# An antibody Fv against a bacterial DUF6883 protein

Our target is a bacterial protein containing a DUF6883 domain. The site we are looking at consists mainly of a helical face and the strand beside it.

Here is the target sequence: MLLENANKAIIDIRKLRDYCLSKSHPRGKHKANVFEKVINLEAKDANKLKVLLYKAVNNSDAKFLTKDNFGSRYQIDFQIENNNKIATIRSLWIVRNEDGIPRLITCYVL

And here is the antibody Fv we start from: VH: EVQLQQSGAELVKPGASVKISCKASGYTFTRNLINWVKQSRGKSLEWIGYIIPGNGNTNYNQRFKGKATLTVDKSSSTAYIQLNSLTSEDSAVYYCARERIFSVEDKPYWGQGTSVTVSS VL: DIVMTQTTSSLSASLGDRVTISCRASQDLQENVNWYQQKPDGTVKLLLYYPKFLQSGVPSRFSGSGSGTDYSLTISNLEPEDIATYYCQQYLKRRMTFGGGTKLEIK

In silico complex, binder last:
Amino acid sequence: MLLENANKAIIDIRKLRDYCLSKSHPRGKHKANVFEKVINLEAKDANKLKVLLYKAVNNSDAKFLTKDNFGSRYQIDFQIENNNKIATIRSLWIVRNEDGIPRLITCYVL
Amino acid sequence: EVQLQQSGAELVKPGASVKISCKASGYTFTRNLINWVKQSRGKSLEWIGYIIPGNGNTNYNQRFKGKATLTVDKSSSTAYIQLNSLTSEDSAVYYCARERIFSVEDKPYWGQGTSVTVSS
Amino acid sequence: DIVMTQTTSSLSASLGDRVTISCRASQDLQENVNWYQQKPDGTVKLLLYYPKFLQSGVPSRFSGSGSGTDYSLTISNLEPEDIATYYCQQYLKRRMTFGGGTKLEIK
């Protein structure tokens, strides 16, 4: 099942550049190291990862995880290719109760 | 290098069926999906559907359900489209194209096209 | 379903001219747009992907631009070999969706 309003999904580039792909972030650096080692994506590639995540939310089934007063949380896993390397990316999303729009929480290589 | 080599032109009678092949090379066949596209003379390119060679799953444009059947043979890295109950409206060039929707490189590859002529 | 619209179906221009072909999508494509050239013999060739990047072997007189829902293809210094039909195509979603095409003729 695709998320409702997937075409309106919001991906904050700072979560990618400054967290998921940042080797200097205290909690994100381990994610960033795996992105670089497994699929050759670094902070400079944040826009490329954003494009892939936007494709994922518009093409991949979402798994419901939990619901609270702020919204419903979903998981979308998808496989990407870069320079003959392959990785499965787990992305976590929140669909806010107030507007029903999916927002990226985080992503990482499995 | 990636290549999609399609079978040759077909001249067929109304009511018959035809099966067009698309042989892939230069990449891992099971990783990406294969699209099929129709173009009648003087008309736009029209998407028929895709097949995912890794699991055989298909998605069809509603206009082509019952007309087209997409299959693969993983052992020969070949995708097929079968067109049934041919009419003059099925006369067209048919293309296969590899889709790379989840690829950083974003380069699509197309076969050379296969002309199908349905004549009475 | 995503709809791709090329409002100009036919365009006539002189050799050496600069022409722009427009394409509009029914939703934000996040720049997931290809441009194709189809020669009169039916041969389909990728020209541009991720609107501005040239496919290998494509002359630099071809350029692409756009974002969101609005995209364009520009051909500078029109040459006789540029007689073709030009299609935009979205690849944000797995279903290939093409514009109606813009036929370019040299007067």

Binder residues carry the label VH or VL, and the rest belong to the target. Numbering runs sequentially along each chain, with no antibody scheme. Every structure here, and every gain, loss or tie, is computed rather than measured. We compare each variant with the current lead, which at first is the starting design.

## VH CDR3 and the VL loops

We begin with VH V104Y, and what happens to predicted binding is that it goes down. The valine, in CDR3, rests against target K48 and N82 while its backbone hydrogen-bonds to that of E81. With tyrosine, the model cannot place the binder reliably, so we can only infer that the ring is too large here.

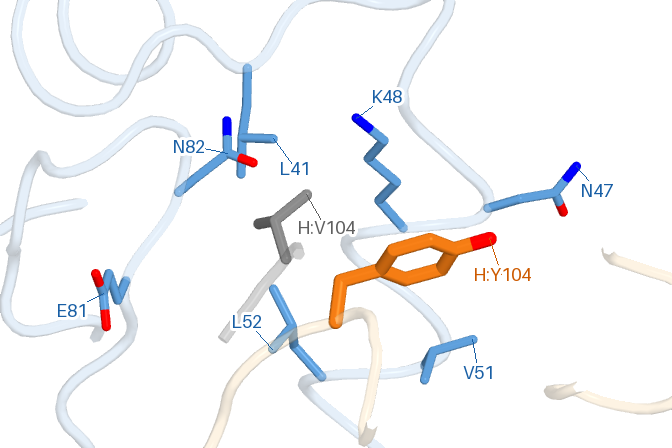
VH V104Y near target K48, E81 and N82, with the old side chain in gray, the new one in orange and target residues in blue. In every panel, a dashed line is a polar contact in that particular model; the text follows the consensus of the predictions, so the two can differ.

Carrying VL Q30D, the modelled complex appears far less stable than the current lead. This CDR1 glutamine lies against target Y54, and the variant has no dependable pose. Aspartate is shorter and charged, so it may lack the reach to do the same job.

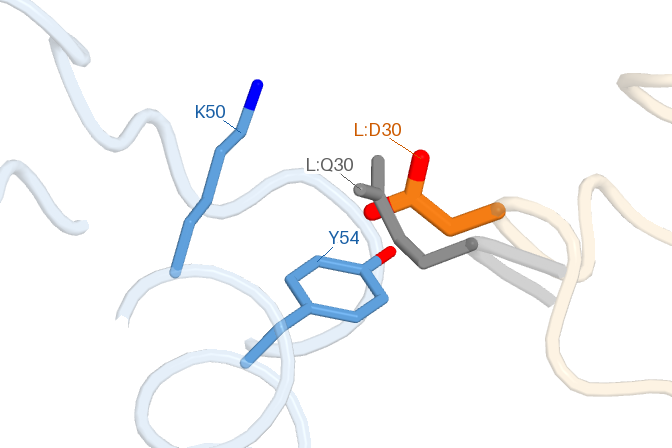
VL Q30D, overlaid on the earlier design's pose, with target K50 and Y54.

When we apply VL K93N, binding is expected to weaken sharply. The lysine, in CDR3, leans on target N58. The variant's placement is uncertain, but asparagine may be a poor substitute for lysine's long hydrocarbon stem.

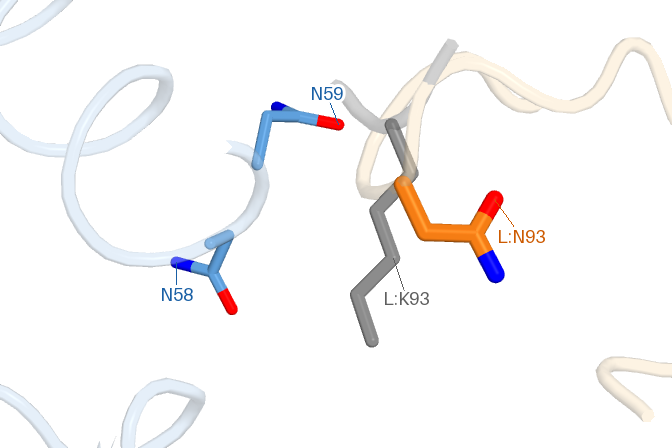
VL K93N, overlaid on the earlier design's pose, with target N58 and N59.

For VL N32R, the prediction reads: probably a much worse binder. This CDR1 asparagine touches target K55 and hydrogen-bonds to it. Arginine yields no trustworthy pose, plausibly because it brings bulk and positive charge up against a lysine.

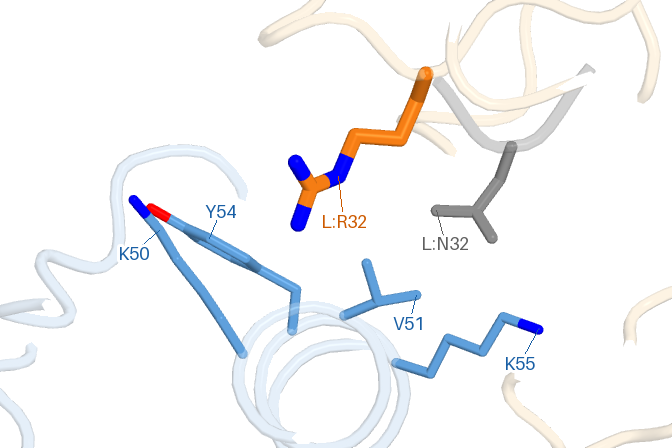
VL N32R with target K50, V51, Y54 and K55.

Swapping in VL L92F is predicted to leave us with a weaker binder. The CDR3 leucine sits against target Y54 and K55, and its backbone hydrogen-bonds to N59. No clear binding arrangement emerges with phenylalanine, whose rigid ring may fit this part of the helix less well.

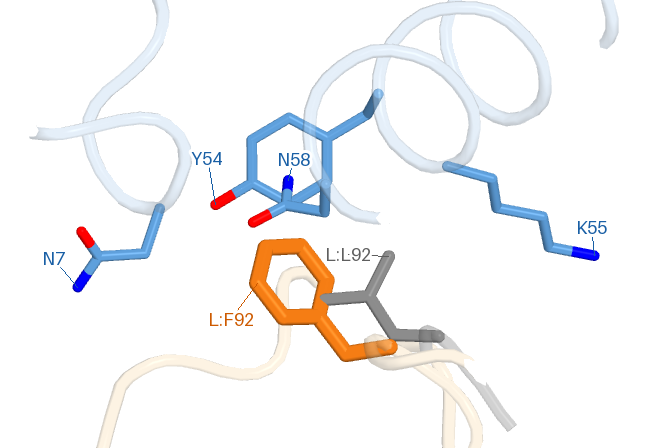
VL L92F, overlaid on the earlier design's pose, with target N7, Y54, K55 and N58.

## Around target K55 and the neighbouring strand

Introducing VH I101L decreases the computed affinity. In the starting design, this CDR3 isoleucine contacts target N59 and makes a backbone hydrogen bond to K55. Leucine keeps neither contact and only grazes E81. The two side chains are isomers, so shape seems to matter beyond hydrophobicity alone.

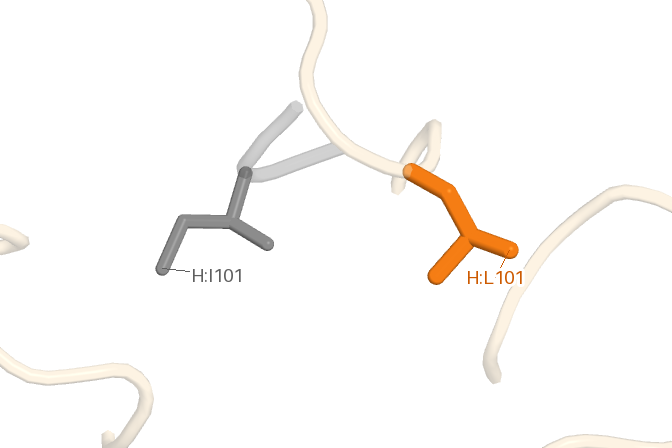
VH I101L, with the old binder overlaid on the new pose and no target residue close enough to draw.

Next door, with VH S103T, predicted binding stays put. Serine only brushes target L52 and E81, whereas threonine packs against E81 and makes a backbone hydrogen bond to K55. Its neighbours gain some packing, but VH I101 loses its backbone bond to target K55, and VH V104 loses its bond to E81. The gains and losses may cancel, and we keep serine.

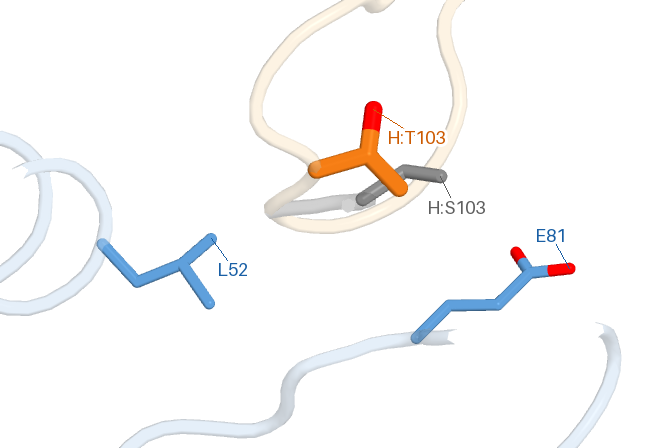
VH S103T with target L52 and E81.

Carrying VL N32V, the modelled complex appears more stable than the current lead. We give up asparagine's hydrogen bond to target K55, and valine settles against Y54. Nearby, VL Q27 and VL Q30 now reach target N7, and the latter hydrogen-bonds to the backbone of A6. A compact nonpolar group probably suits the tyrosine ring and helps seat the loop. This variant becomes the current lead.

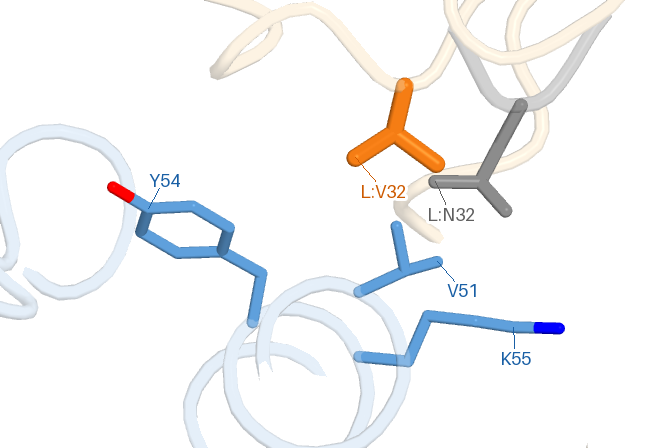
VL N32V with target V51, Y54 and K55.

When we add VH S103I, the predicted hold on the target weakens. Serine hardly engages, while isoleucine packs among target L52, K55, A56, F78 and I80 and pairs its backbone with Q79 and E81. But notice VH F102: it leaves target K55, A56 and F78 for Q79, E81 and I86. Isoleucine seems to evict a ring that fills this patch better, so serine stays.

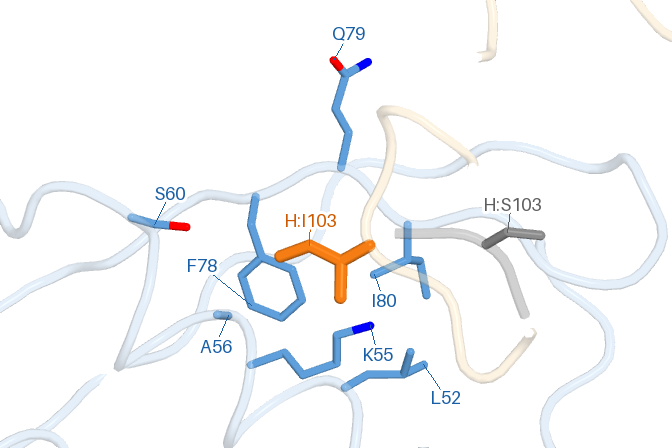
VH S103I, with the old binder overlaid on the new pose, among target L52, K55, A56, F78 and I80.

## VH CDR1 and the contacts at target N59

For VH R31Y, the computed verdict is probably a neutral change. In the current lead, this CDR1 arginine just skims target Q79, and tyrosine finds no lasting contact. VH S103 gains a hydrogen bond to target E81 without evident benefit, and we keep arginine.

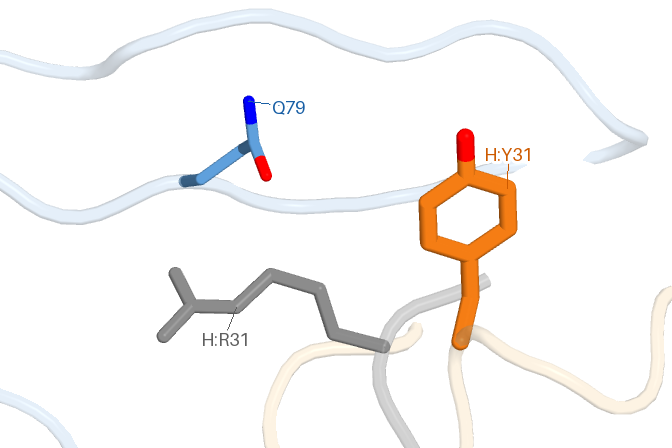
VH R31Y with target Q79.

Swapping in VL R94N is expected to leave an about equally good binder. Either residue at this CDR3 position hydrogen-bonds to target N59 through its backbone, which may explain the tolerance. The variant adds packing at target N59, V51, K55 and K48, but VL Q27 loses N7. We do not carry it forward.

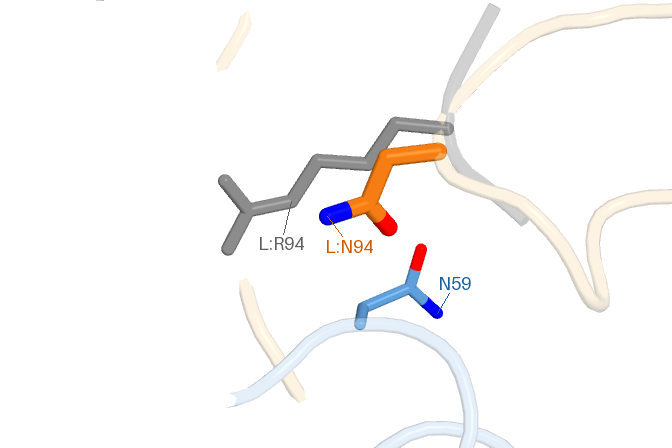
VL R94N with target N59.

Introducing VH Y27K leaves predicted affinity essentially unchanged. Neither residue at this CDR1 position keeps up any contact with the target, so the current lead stands.

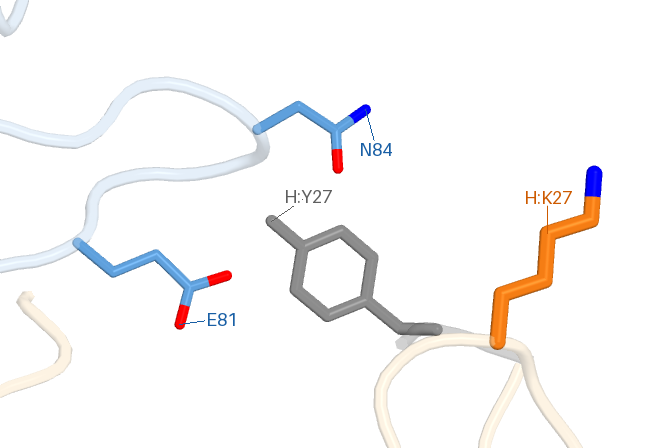
VH Y27K with target E81 and N84.

What happens with VH I101F is that predicted binding goes up, by a wide margin. In the current lead, the isoleucine no longer has a steady contact. Phenylalanine restores the backbone hydrogen bond to target K55 and lies against both K55 and N59. A flat ring can cover a lysine's hydrocarbon stem, which may be what isoleucine and leucine do less well. This becomes the current lead, with VL N32V retained.

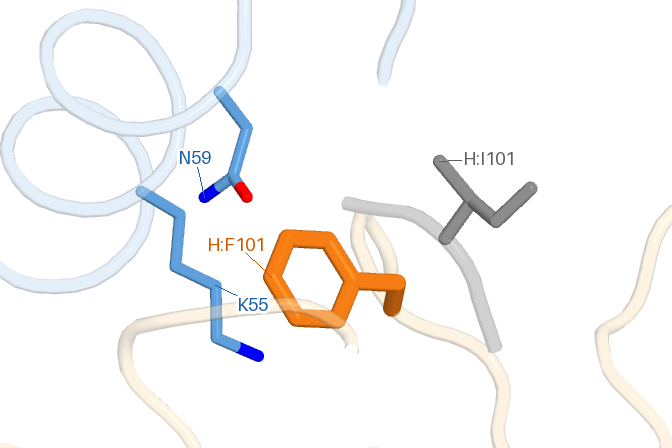
VH I101F with target K55 and N59.

## The VL loops along the helix

Carrying VL F53Y, the modelled complex appears about as stable as the current lead. This CDR2 phenylalanine scarcely reaches target N47, and tyrosine forms a hydrogen bond to it. Such a bond at the rim may be worth little more than one to water. We keep phenylalanine.

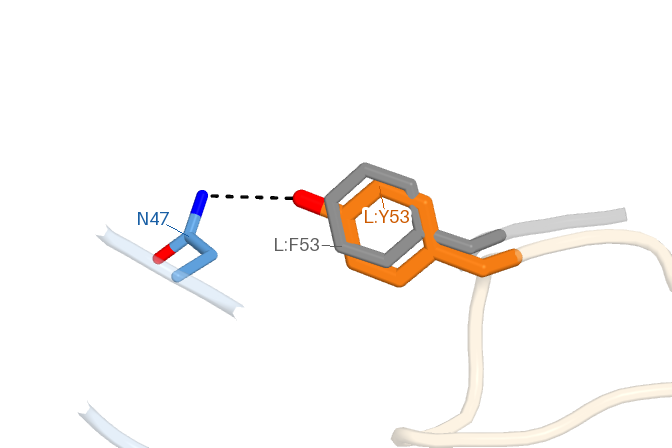
VL F53Y with target N47.

When we apply VL V32R, binding is predicted to weaken greatly. Valine's contact with target Y54 goes, and arginine lies against V51 and K55, putting two positive charges close together. VL Q30 also loses its packing against target N7 and its hydrogen bonds to the N7 and A9 backbone. Repulsion and a displaced loop would fit both arginine variants here, and valine stays.

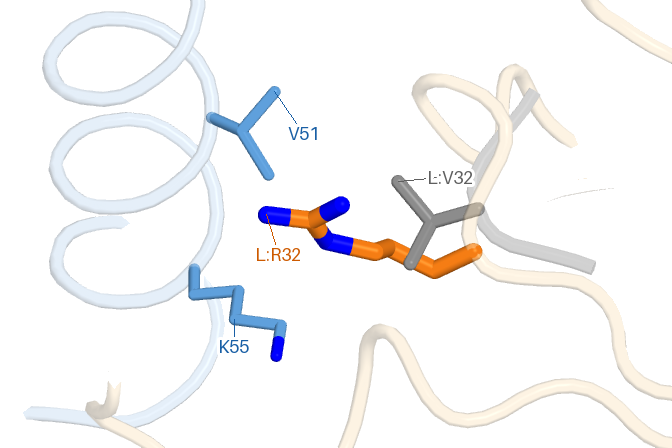
VL V32R, with the old binder overlaid on the new pose, beside target V51 and K55.

## The VH CDR1 edge

For VH R31N, the prediction is probably no real difference. In the current lead, arginine forms a salt bridge with target E81 and touches I86, while asparagine has no persistent partner. The contacts do not explain why that loss costs so little. We keep arginine.

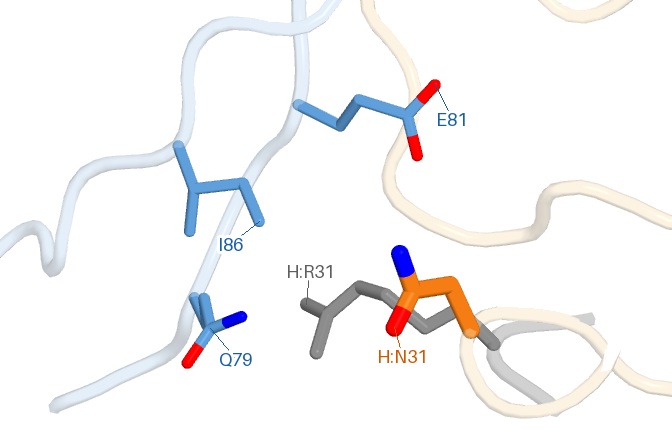
VH R31N with target Q79, E81 and I86.

Swapping in VH T30P is expected to leave the Fv about as good a binder. Neither threonine nor proline steadily engages the target, and the loop seems to tolerate the stiffer backbone. The current lead is unchanged.

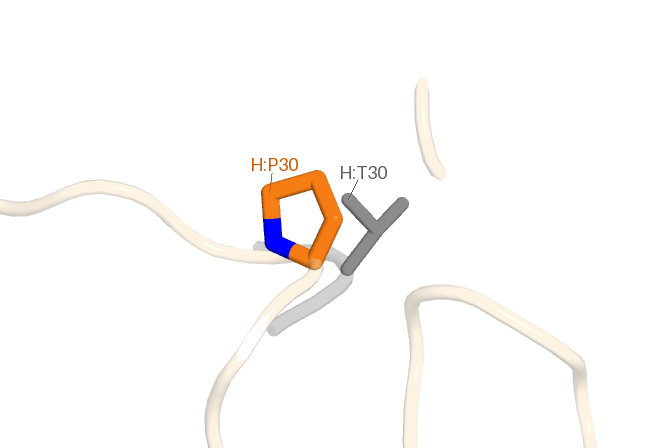
VH T30P, with no target residue close enough to draw.

## The interface as a whole

The best design overall carries VL N32V/VH I101F. It is predicted to bind far better than the starting design, and its interface is modelled with confidence.

Here is its sequence: VH: EVQLQQSGAELVKPGASVKISCKASGYTFTRNLINWVKQSRGKSLEWIGYIIPGNGNTNYNQRFKGKATLTVDKSSSTAYIQLNSLTSEDSAVYYCARERFFSVEDKPYWGQGTSVTVSS VL: DIVMTQTTSSLSASLGDRVTISCRASQDLQEVVNWYQQKPDGTVKLLLYYPKFLQSGVPSRFSGSGSGTDYSLTISNLEPEDIATYYCQQYLKRRMTFGGGTKLEIK

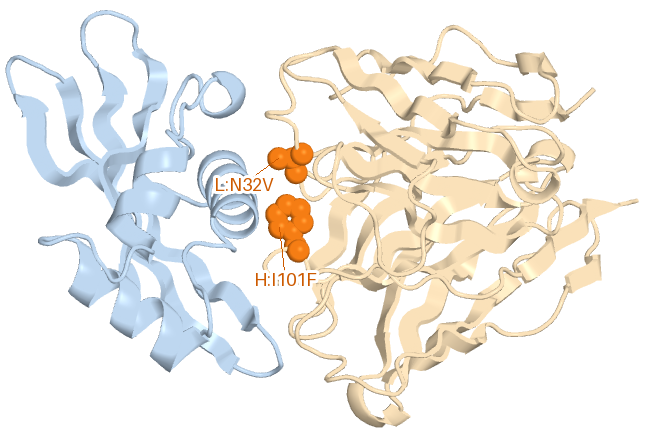
The whole final complex, with the target in pale blue, the binder in pale orange and the side chains changed by VL N32V/VH I101F as orange spheres.

So what does this target want? In VH CDR3, the predictions favor a pair of aromatic rings: F101 against target K55 and N59, and F102 in the patch formed by K55, A56, F78 and I80. Beside them, they favor a small polar residue at VH 103, serine or threonine, and a compact valine at VH 104, whose backbone pairs with target E81.

On the VL side, they favor a small nonpolar residue at 32 against target Y54, and glutamine at 30 to reach the target backbone at A6, N7 and A9. Leucine at VL 92 and lysine at VL 93 are also worth keeping, though each faces only one alternative here. VH 27, 30 and 31 and VL 53 and 94 tolerate the changes tried, with no clear gain.

The predictions argue against arginine at VL 32, shorter polar residues at VL 30 and 93, rings at VH 104 and VL 92, and leucine at VH 101. They also warn against a larger hydrophobic residue at VH 103, where new contacts appear to come at the expense of VH F102.